# A minibinder for zebrafish N-alpha-acetyltransferase 50

The starting design is a 75-residue minibinder that rests its first and third helices against a helix and neighbouring loops of N-alpha-acetyltransferase 50 from Danio rerio. All structures and binding outcomes here are predicted, not measured.

Target: MKGRIELGDVTPHNIKQLKRLNQVIFPVSYNDKFYKDVLEVGELAKLAYFNDIAVGAVCCRVDHSQNQKRLYIMTLGCLAPYRRLGIGTKMLNHVLNICEKDGTFDNIYLHVQISNESAIDFYQKFGFEIIETKKNYYKRIEPADAHVLQKSLRSPCAPPAGELQKAD

Starting binder: QNIYLARGELIMLEIFMNQEKMSLDEFRSLVKRAKYYFKRAGEFALHRQKFLNFIKENDVSEEKIAILKSILNSQ

Co-folded model of the target and the binder:
């Protein structure tokens, strides 16, 4: 299947379409506050289009926890017919590029059901690692446990300006 | 297989986007077809819950709610 993949802004005029996509793609419900917040995160929320048809979406938020600035991926996915066409990669690269240009994020992270092997494999290919497994994270689906996948955005080998002692 | 899942999701999206404009017969037909495909994909329990979440969160007529629950709870 050939086609053009484009990311577009989330607006009050298309937020209902994003909600319908999320309702089909994900097994958990997101409340009205989620969609109000999505309208306020700018480039951290996008619709994904395949040949001008909205087929997926990404929604993120900034998280200031663990004494860190972190990007939290709340949702990232597309409809089953449009998987394996690079749409997920384009959405994830968009978010990673935002973090790179900003330069102040310590890491990016998300939760994935422990059974979701394809999602785990996808994120691991981008350098995400399982850093924790939370028991009973999901309330209405089985398995209820989630992995926390995290990608460090600070290279352990790259010298930050004027910070690391020279050990070797 | 993946083709059954793909077909089911497209029908589900059609229902979620357009159910207000559907007749009761059109709605019933599409729900039955989506159920068939999700059962063939081995994922009906998950997608059944998505339908139930949808009717809880949206303005769906009582007649369409009854049709949906009847189909989702049969066999």
């Amino acid at each position: 299947m050939k086609g053009r993949i484009e990311l577009g802004d989330v607006t009050p005029h298309n937020i209902k379409q994003l909600k319908r996509l999320n309702q089909v793609i994900f097994p958990v419900s997101y409340n009205d506050k989620f969609y109000k917040d999505v309208l306020e995160v700018g480039e951290l929320a996008k619709l994904a289009y395949f040949n001008d048809i909205a087929v997926g979406a990404v929604c993120c938020r900034v998280d200031h926890s663990q004494n860190q600035k972190r990007l939290y991926i709340m949702t990232l996915g597309c409809l089953a017919p449009y998987r394996r066409l690079g749409i997920g990669t384009k959405m994830l690269n968009h978010v990673l590029n935002i973090c790179e240009k900003d330069g102040t994020f310590d890491n990016i992270y998300l939760h994935v059901q422990i059974s979701n092997e394809s999602a785990i494999d996808f994120y691991q290919k981008f350098g995400f690692e399982i850093i924790e497994t939370k028991k009973n994270y999901y309330k209405r689906i089985e398995p209820a446990d989630a992995h926390v996948l995290q990608k460090s955005l600070r290279s352990p080998c790259a010298p930050p300006a004027g910070e690391l002692q020279k050990a070797d | 297989q993946n083709i059954y899942l793909a077909r089911g999701e497209l029908i589900m999206l059609e229902i979620f986007m357009n159910q207000e404009k559907m007749s009761l017969d059109e709605f019933r037909s599409l729900v039955k077809r989506a159920k068939y495909y999700f059962k063939r994909a081995g994922e009906f329990a998950l997608h059944r819950q998505k339908f139930l979440n949808f009717i809880k969160e949206n303005d769906v007529s009582e007649e369409k709610i009854a049709i949906l629950k009847s189909i989702l709870n049969s066999q």

Helix 1 lies across the target's Arg20, Val24, Ala80 and Pro81, while helix 3 follows the target from Arg20 to Ser29 and approaches its Arg140. Each candidate carries substitutions in the parent, the best binder so far, and is compared with it.

1. What does isoleucine in place of Leu46 do to complex formation? It is predicted to favour it. Both side chains rest on the target's Pro27 from helix 3. Isoleucine's branching may fit the ring better, though the contacts show no clear cause. Ile46 is carried forward.

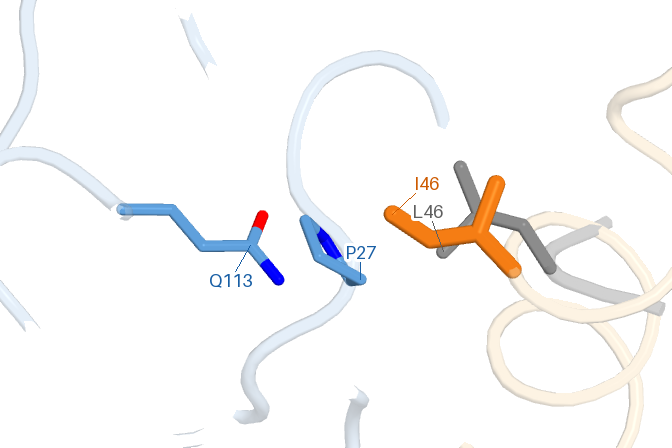
Isoleucine in place of Leu46 near target Pro27 and Gln113, with the old side chain gray, the new one orange and target residues blue. These views use one predicted model apiece and draw its polar contacts as dashes; the discussion ignores those that don't recur across predictions.

2. What is the expected outcome of tyrosine in place of Glu14? Binding is probably unchanged. Neither residue at this helix 1 position keeps in touch with the target, which likely explains why trading a charge for a ring matters little. The parent keeps Glu14.

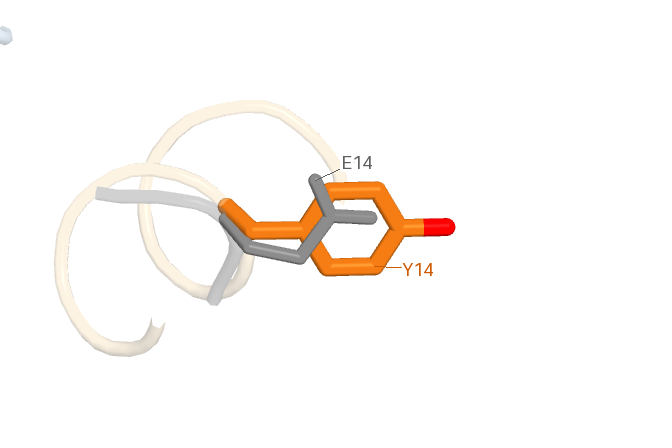
Tyrosine in place of Glu14, with no target residue near enough to draw.

3. How does glutamate in place of Lys56 stack up against the parent? It is predicted to come out ahead. Lysine on helix 3 holds a positive charge near the target's Arg140, whereas glutamate forms a salt bridge with it. Turning repulsion into attraction plausibly explains the gain, and Glu56 joins the parent.

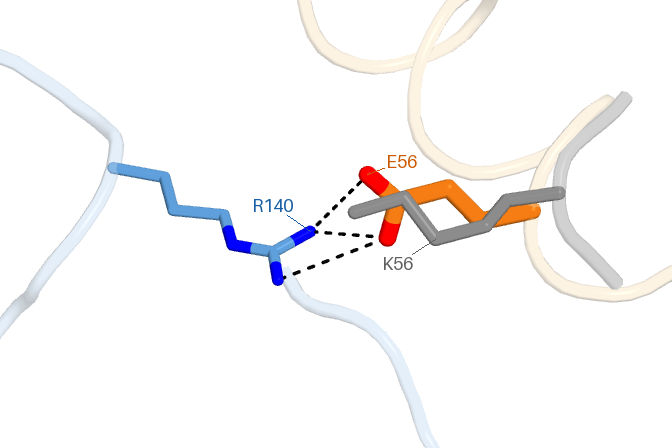
Glutamate in place of Lys56, beside target Arg140.

4. How do tyrosine in place of Phe54 and methionine in place of Glu56 affect complex formation? They are predicted to disfavour it. Tyrosine preserves the ring's packing against the target's Arg20 and Gln23, but neutral methionine gives up the Arg140 salt bridge. Binder Asn53 also loses its hydrogen bond to target Ser29. The missing bridge is a likely cause, although neither substitution is tested alone. Both are dropped.

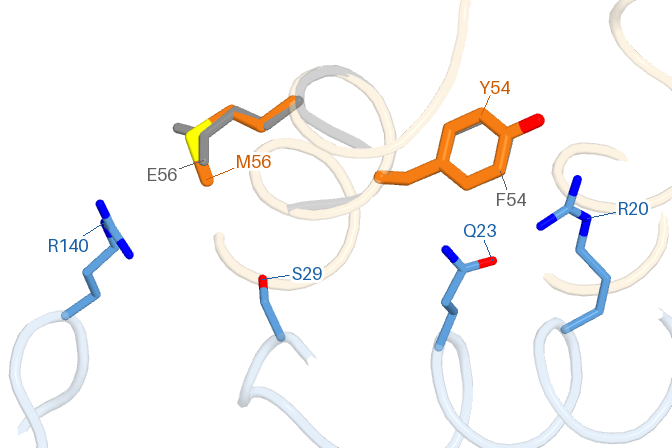
Tyrosine in place of Phe54 and methionine in place of Glu56, with target Arg20, Gln23, Ser29 and Arg140.

5. What should we expect from leucine in place of Lys50? Predicted binding is greatly diminished. From helix 3, lysine hydrogen-bonds to the backbone of the target's Val24 and Ile25 and lies against Val24, Phe26 and Pro27. Leucine retains only the Pro27 contact. Its side chain cannot donate hydrogen bonds, which this stretch of backbone appears to need. Lys50 stays.

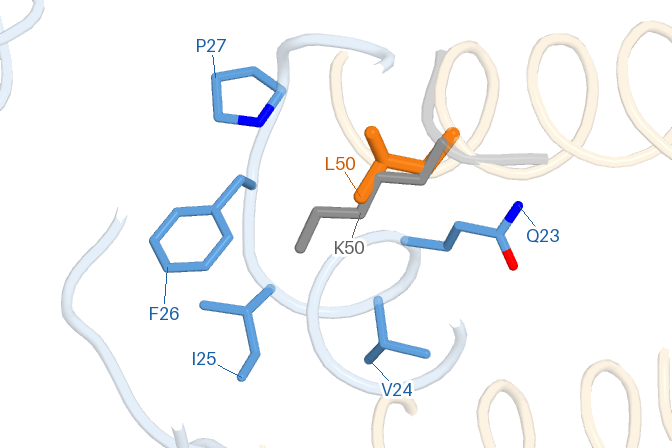
Leucine in place of Lys50, beside target residues Gln23 to Pro27.

6. Where does a candidate with glutamate in place of both Met17 and Asn58 stand against the parent? Ahead of it, by prediction. Position 17 on helix 1 touches the target's Arg20 either way. In the loop after helix 3, Glu58 replaces asparagine's hydrogen bond to Arg20 with salt bridges to target Lys19 and Arg20 and a hydrogen bond to Gln23. Acidic residues seem to suit this basic patch, even though binder Phe54 leaves Arg20 and binder Asn53 loses its bond to target Ser29. The credit belongs to the pair, and both are kept.

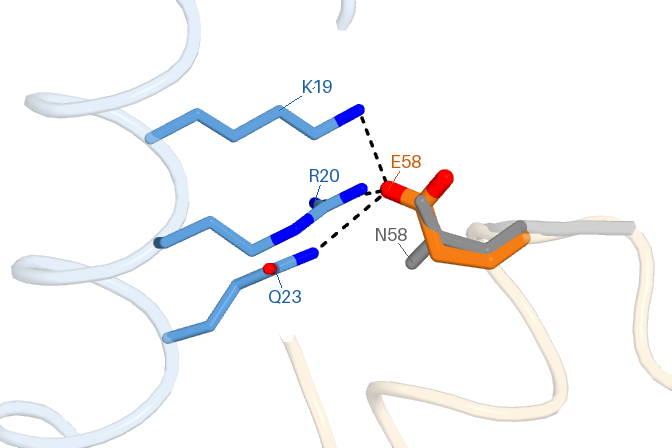
Glutamate in place of Asn58, with target Lys19, Arg20 and Gln23.

7. What happens to complex formation with lysine in place of Glu9? It is predicted to be strongly disfavoured. On helix 1, glutamate touches the target's Val24 and Ala80, hydrogen-bonds to the Ala80 backbone and forms a salt bridge with Arg83. With lysine, the binder cannot be placed reliably, so repulsion from Arg83 is only an inference. Glu9 stays.

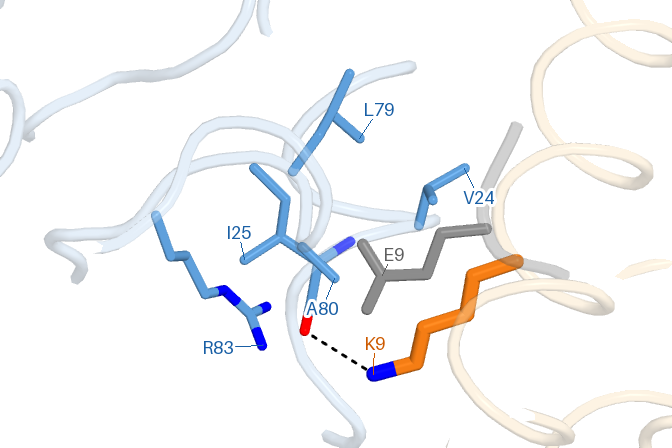
Lysine in place of Glu9, with target Val24, Ala80 and Arg83.

8. What is expected of histidine in place of Lys50 with glutamine in place of Glu57? Binding probably stays about the same. Histidine hydrogen-bonds to the target backbone at Gln23, Val24 and Phe26, apparently taking over lysine's role. Further along helix 3, glutamine keeps glutamate's bond to target Gln23 and exchanges Ser29 for the Tyr30 backbone. This polar pair seems a workable alternative, but the parent is retained.

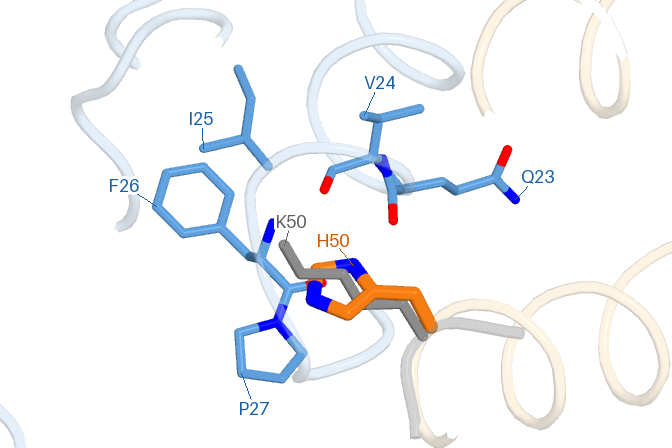
Histidine in place of Lys50, beside target residues Gln23 to Pro27.

9. How does methionine in place of Leu5 compare with the parent? The two are predicted to be roughly level. Leucine, early in helix 1, sits against the target's Ala80, which methionine only grazes. That suggests a snug fit here adds little. Leu5 remains.

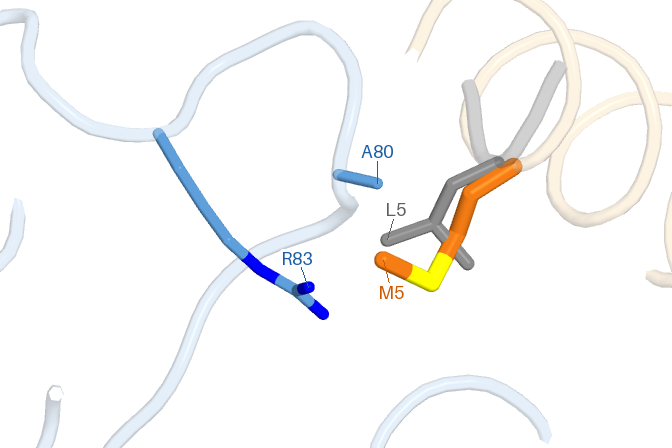
Methionine in place of Leu5, near target Ala80 and Arg83.

10. How does complex formation respond to leucine in place of Lys50 plus threonine in place of Glu57? It is predicted to be disfavoured. Leucine touches the target's Val24 and Pro27 but forfeits the backbone hydrogen bonds. Threonine, shorter than glutamate, scarcely reaches target Gln23 and Ser29. Either loss of polar contact could contribute, and neither substitution is kept.

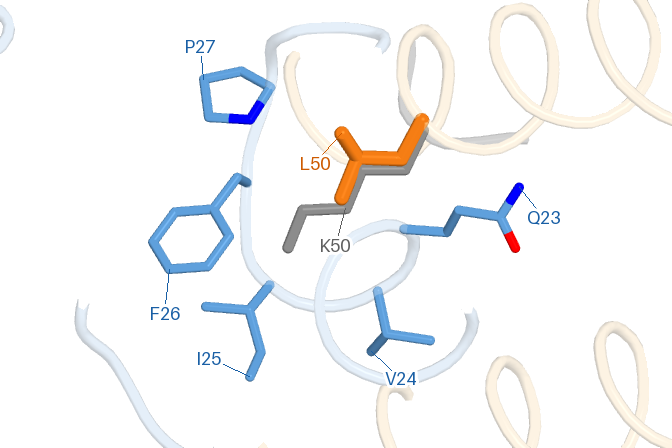
Leucine in place of Lys50, with target Val24, Ile25, Phe26 and Pro27.

11. What binding is expected with leucine in place of both Ala6 and Phe54? Probably much weaker binding. Position 6 on helix 1 still meets the target's Pro81, while position 54 on helix 3 loses its hold on target Gln23. Removing the ring may be costly, and extra bulk beside Pro81 may be too, but the effects cannot be separated. The parent stands.

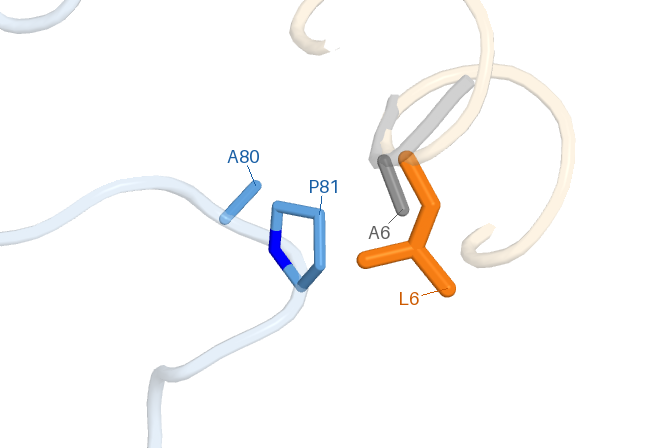
Leucine in place of Ala6, near target Ala80 and Pro81.

12. How do proline in place of Glu9 and alanine in place of Asn53 fare against the parent? They are predicted to fall far behind. Proline gives up the bonds to the target's Arg83 and Ala80 and may distort helix 1. Alanine on helix 3 loses asparagine's hydrogen bond to the backbone of target Pro27. Binder Leu5, Ile46 and Gln49 also shed contacts, suggesting a wider disturbance. Both substitutions are discarded.

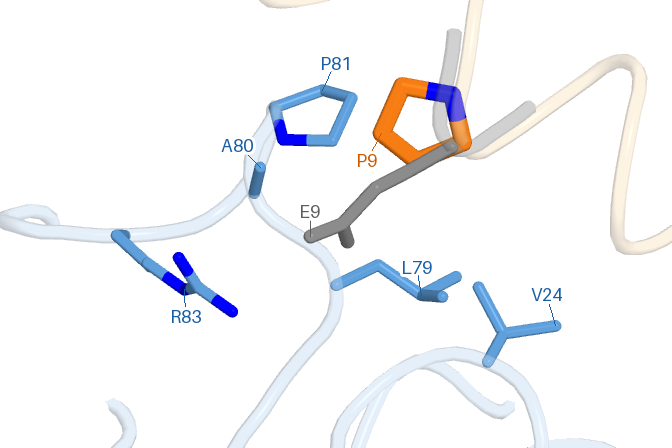
Proline in place of Glu9, with target Val24, Ala80, Pro81 and Arg83.

13. What do glutamate in place of Gln49 and tryptophan in place of Glu58 mean for complex formation? It is predicted to be heavily disfavoured. Position 49 on helix 3 parts from the target's Arg140 and Ile141. Tryptophan lies against target Lys16, Lys19 and Arg20 and keeps the Gln23 hydrogen bond, but cannot form salt bridges. Binder Lys50 also loses much of its grip. New contacts, including a bridge from binder Glu57 to Lys19, apparently fail to compensate, so the parent stays.

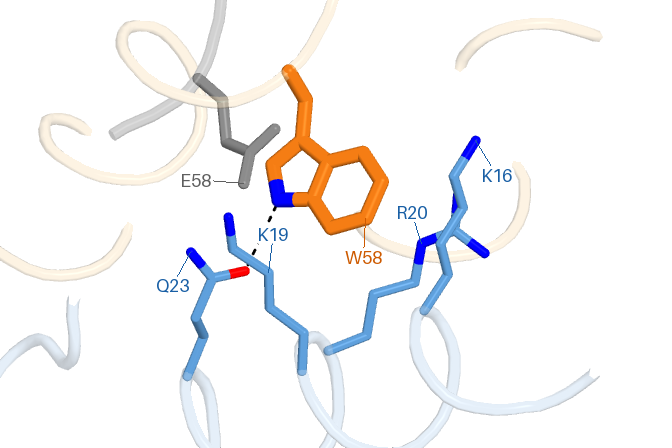
Tryptophan in place of Glu58, with target Lys16, Lys19, Arg20 and Gln23.

14. What is the expected effect of phenylalanine in place of Leu13 and tryptophan in place of Glu57? Binding is probably diminished. On helix 1, phenylalanine adds the target's Leu21 to existing contacts with Arg20 and Val24. Tryptophan keeps a hydrogen bond to target Ser29 and leans on Asn31, but loses the bond to Gln23. That loss or the added bulk may outweigh the new packing. Neither substitution is adopted.

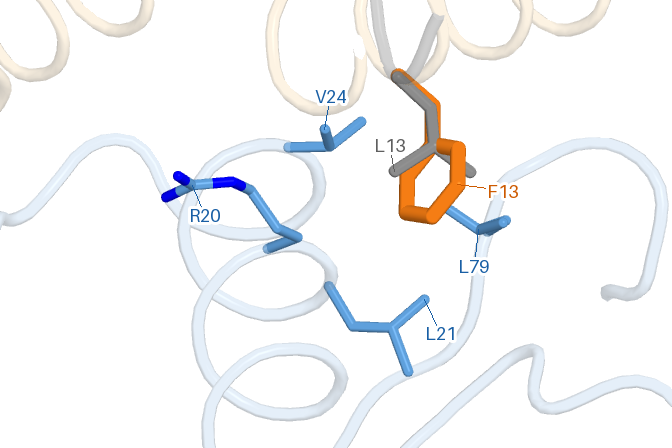
Phenylalanine in place of Leu13, with target Arg20, Leu21, Val24 and Leu79.

15. How does alanine in place of Glu9, with glutamate in place of Gln49, stack up? Behind the parent, according to the prediction. Alanine only brushes the target and loses the bonds to its Ala80 and Arg83. Glu49 here keeps glutamine's packing against target Arg140 and Ile141 and adds a salt bridge to Arg140, which seemingly cannot make up the loss. The parent is unchanged.

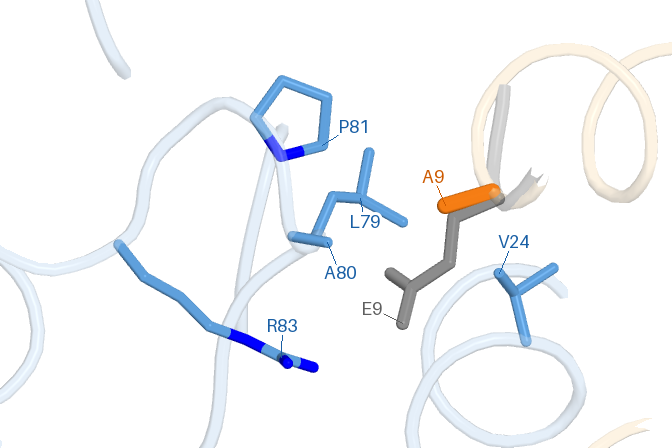
Alanine in place of Glu9, with target Val24, Ala80, Pro81 and Arg83.

16. How is complex formation affected by leucine in place of Lys50 and aspartate in place of Glu56? It is predicted to be disfavoured. Leucine again meets the target's Val24 and Pro27 without bonding to the backbone. Aspartate keeps the negative charge but hardly reaches target Arg140, presumably because it is shorter. Its own effect is not isolated, and both are set aside.

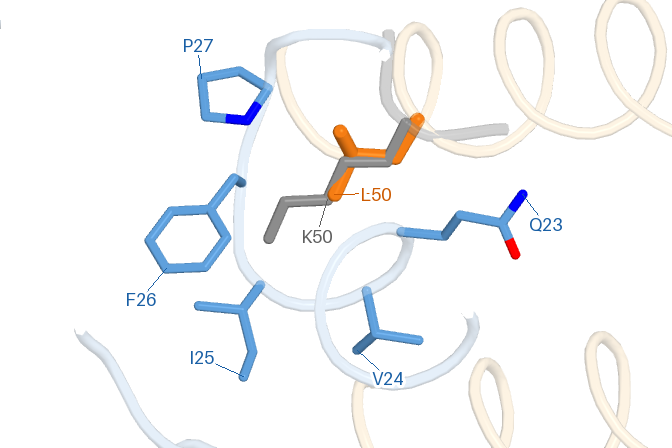
Leucine in place of Lys50, alongside target residues Gln23 to Pro27.

17. What outcome is expected for lysine in place of Phe54? Predicted binding drops sharply. Phenylalanine rests against the target's Gln23, whereas the lysine candidate has no dependable bound arrangement. Losing the ring and bringing positive charge near target Arg20 are both plausible causes. Phe54 stays.

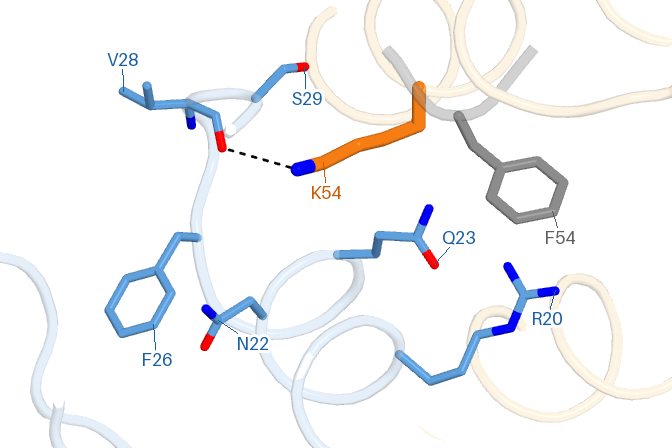
Lysine in place of Phe54, with target Arg20, Gln23, Phe26 and Ser29.

The best design overall is candidate 6, which carries Glu17, Ile46, Glu56 and Glu58. It is predicted to bind far better than the starting design, with a confidently modelled interface.

Final binder: QNIYLARGELIMLEIFENQEKMSLDEFRSLVKRAKYYFKRAGEFAIHRQKFLNFIEEEDVSEEKIAILKSILNSQ

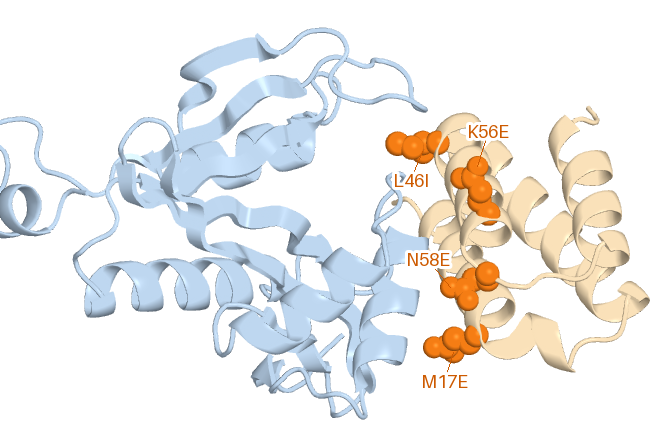
The final complex, with the target pale blue, the binder pale orange and side chains that differ from the start as orange spheres.

The predictions favour a binder that meets this target's positive charges with glutamates: Glu9 for target Arg83, Glu56 for target Arg140, and Glu58, introduced alongside Glu17, for target Lys19 and Arg20. They also favour a hydrogen-bond donor at binder position 50 for the target backbone around Val24, and isoleucine at 46 against target Pro27. Less directly, they support phenylalanine at 54 and a polar side chain at 57 that reaches target Gln23. They weigh against lysine at binder positions 9, 54 and 56, leucine at 50, and combinations that give up salt bridges or hydrogen bonds for shorter or more hydrophobic side chains.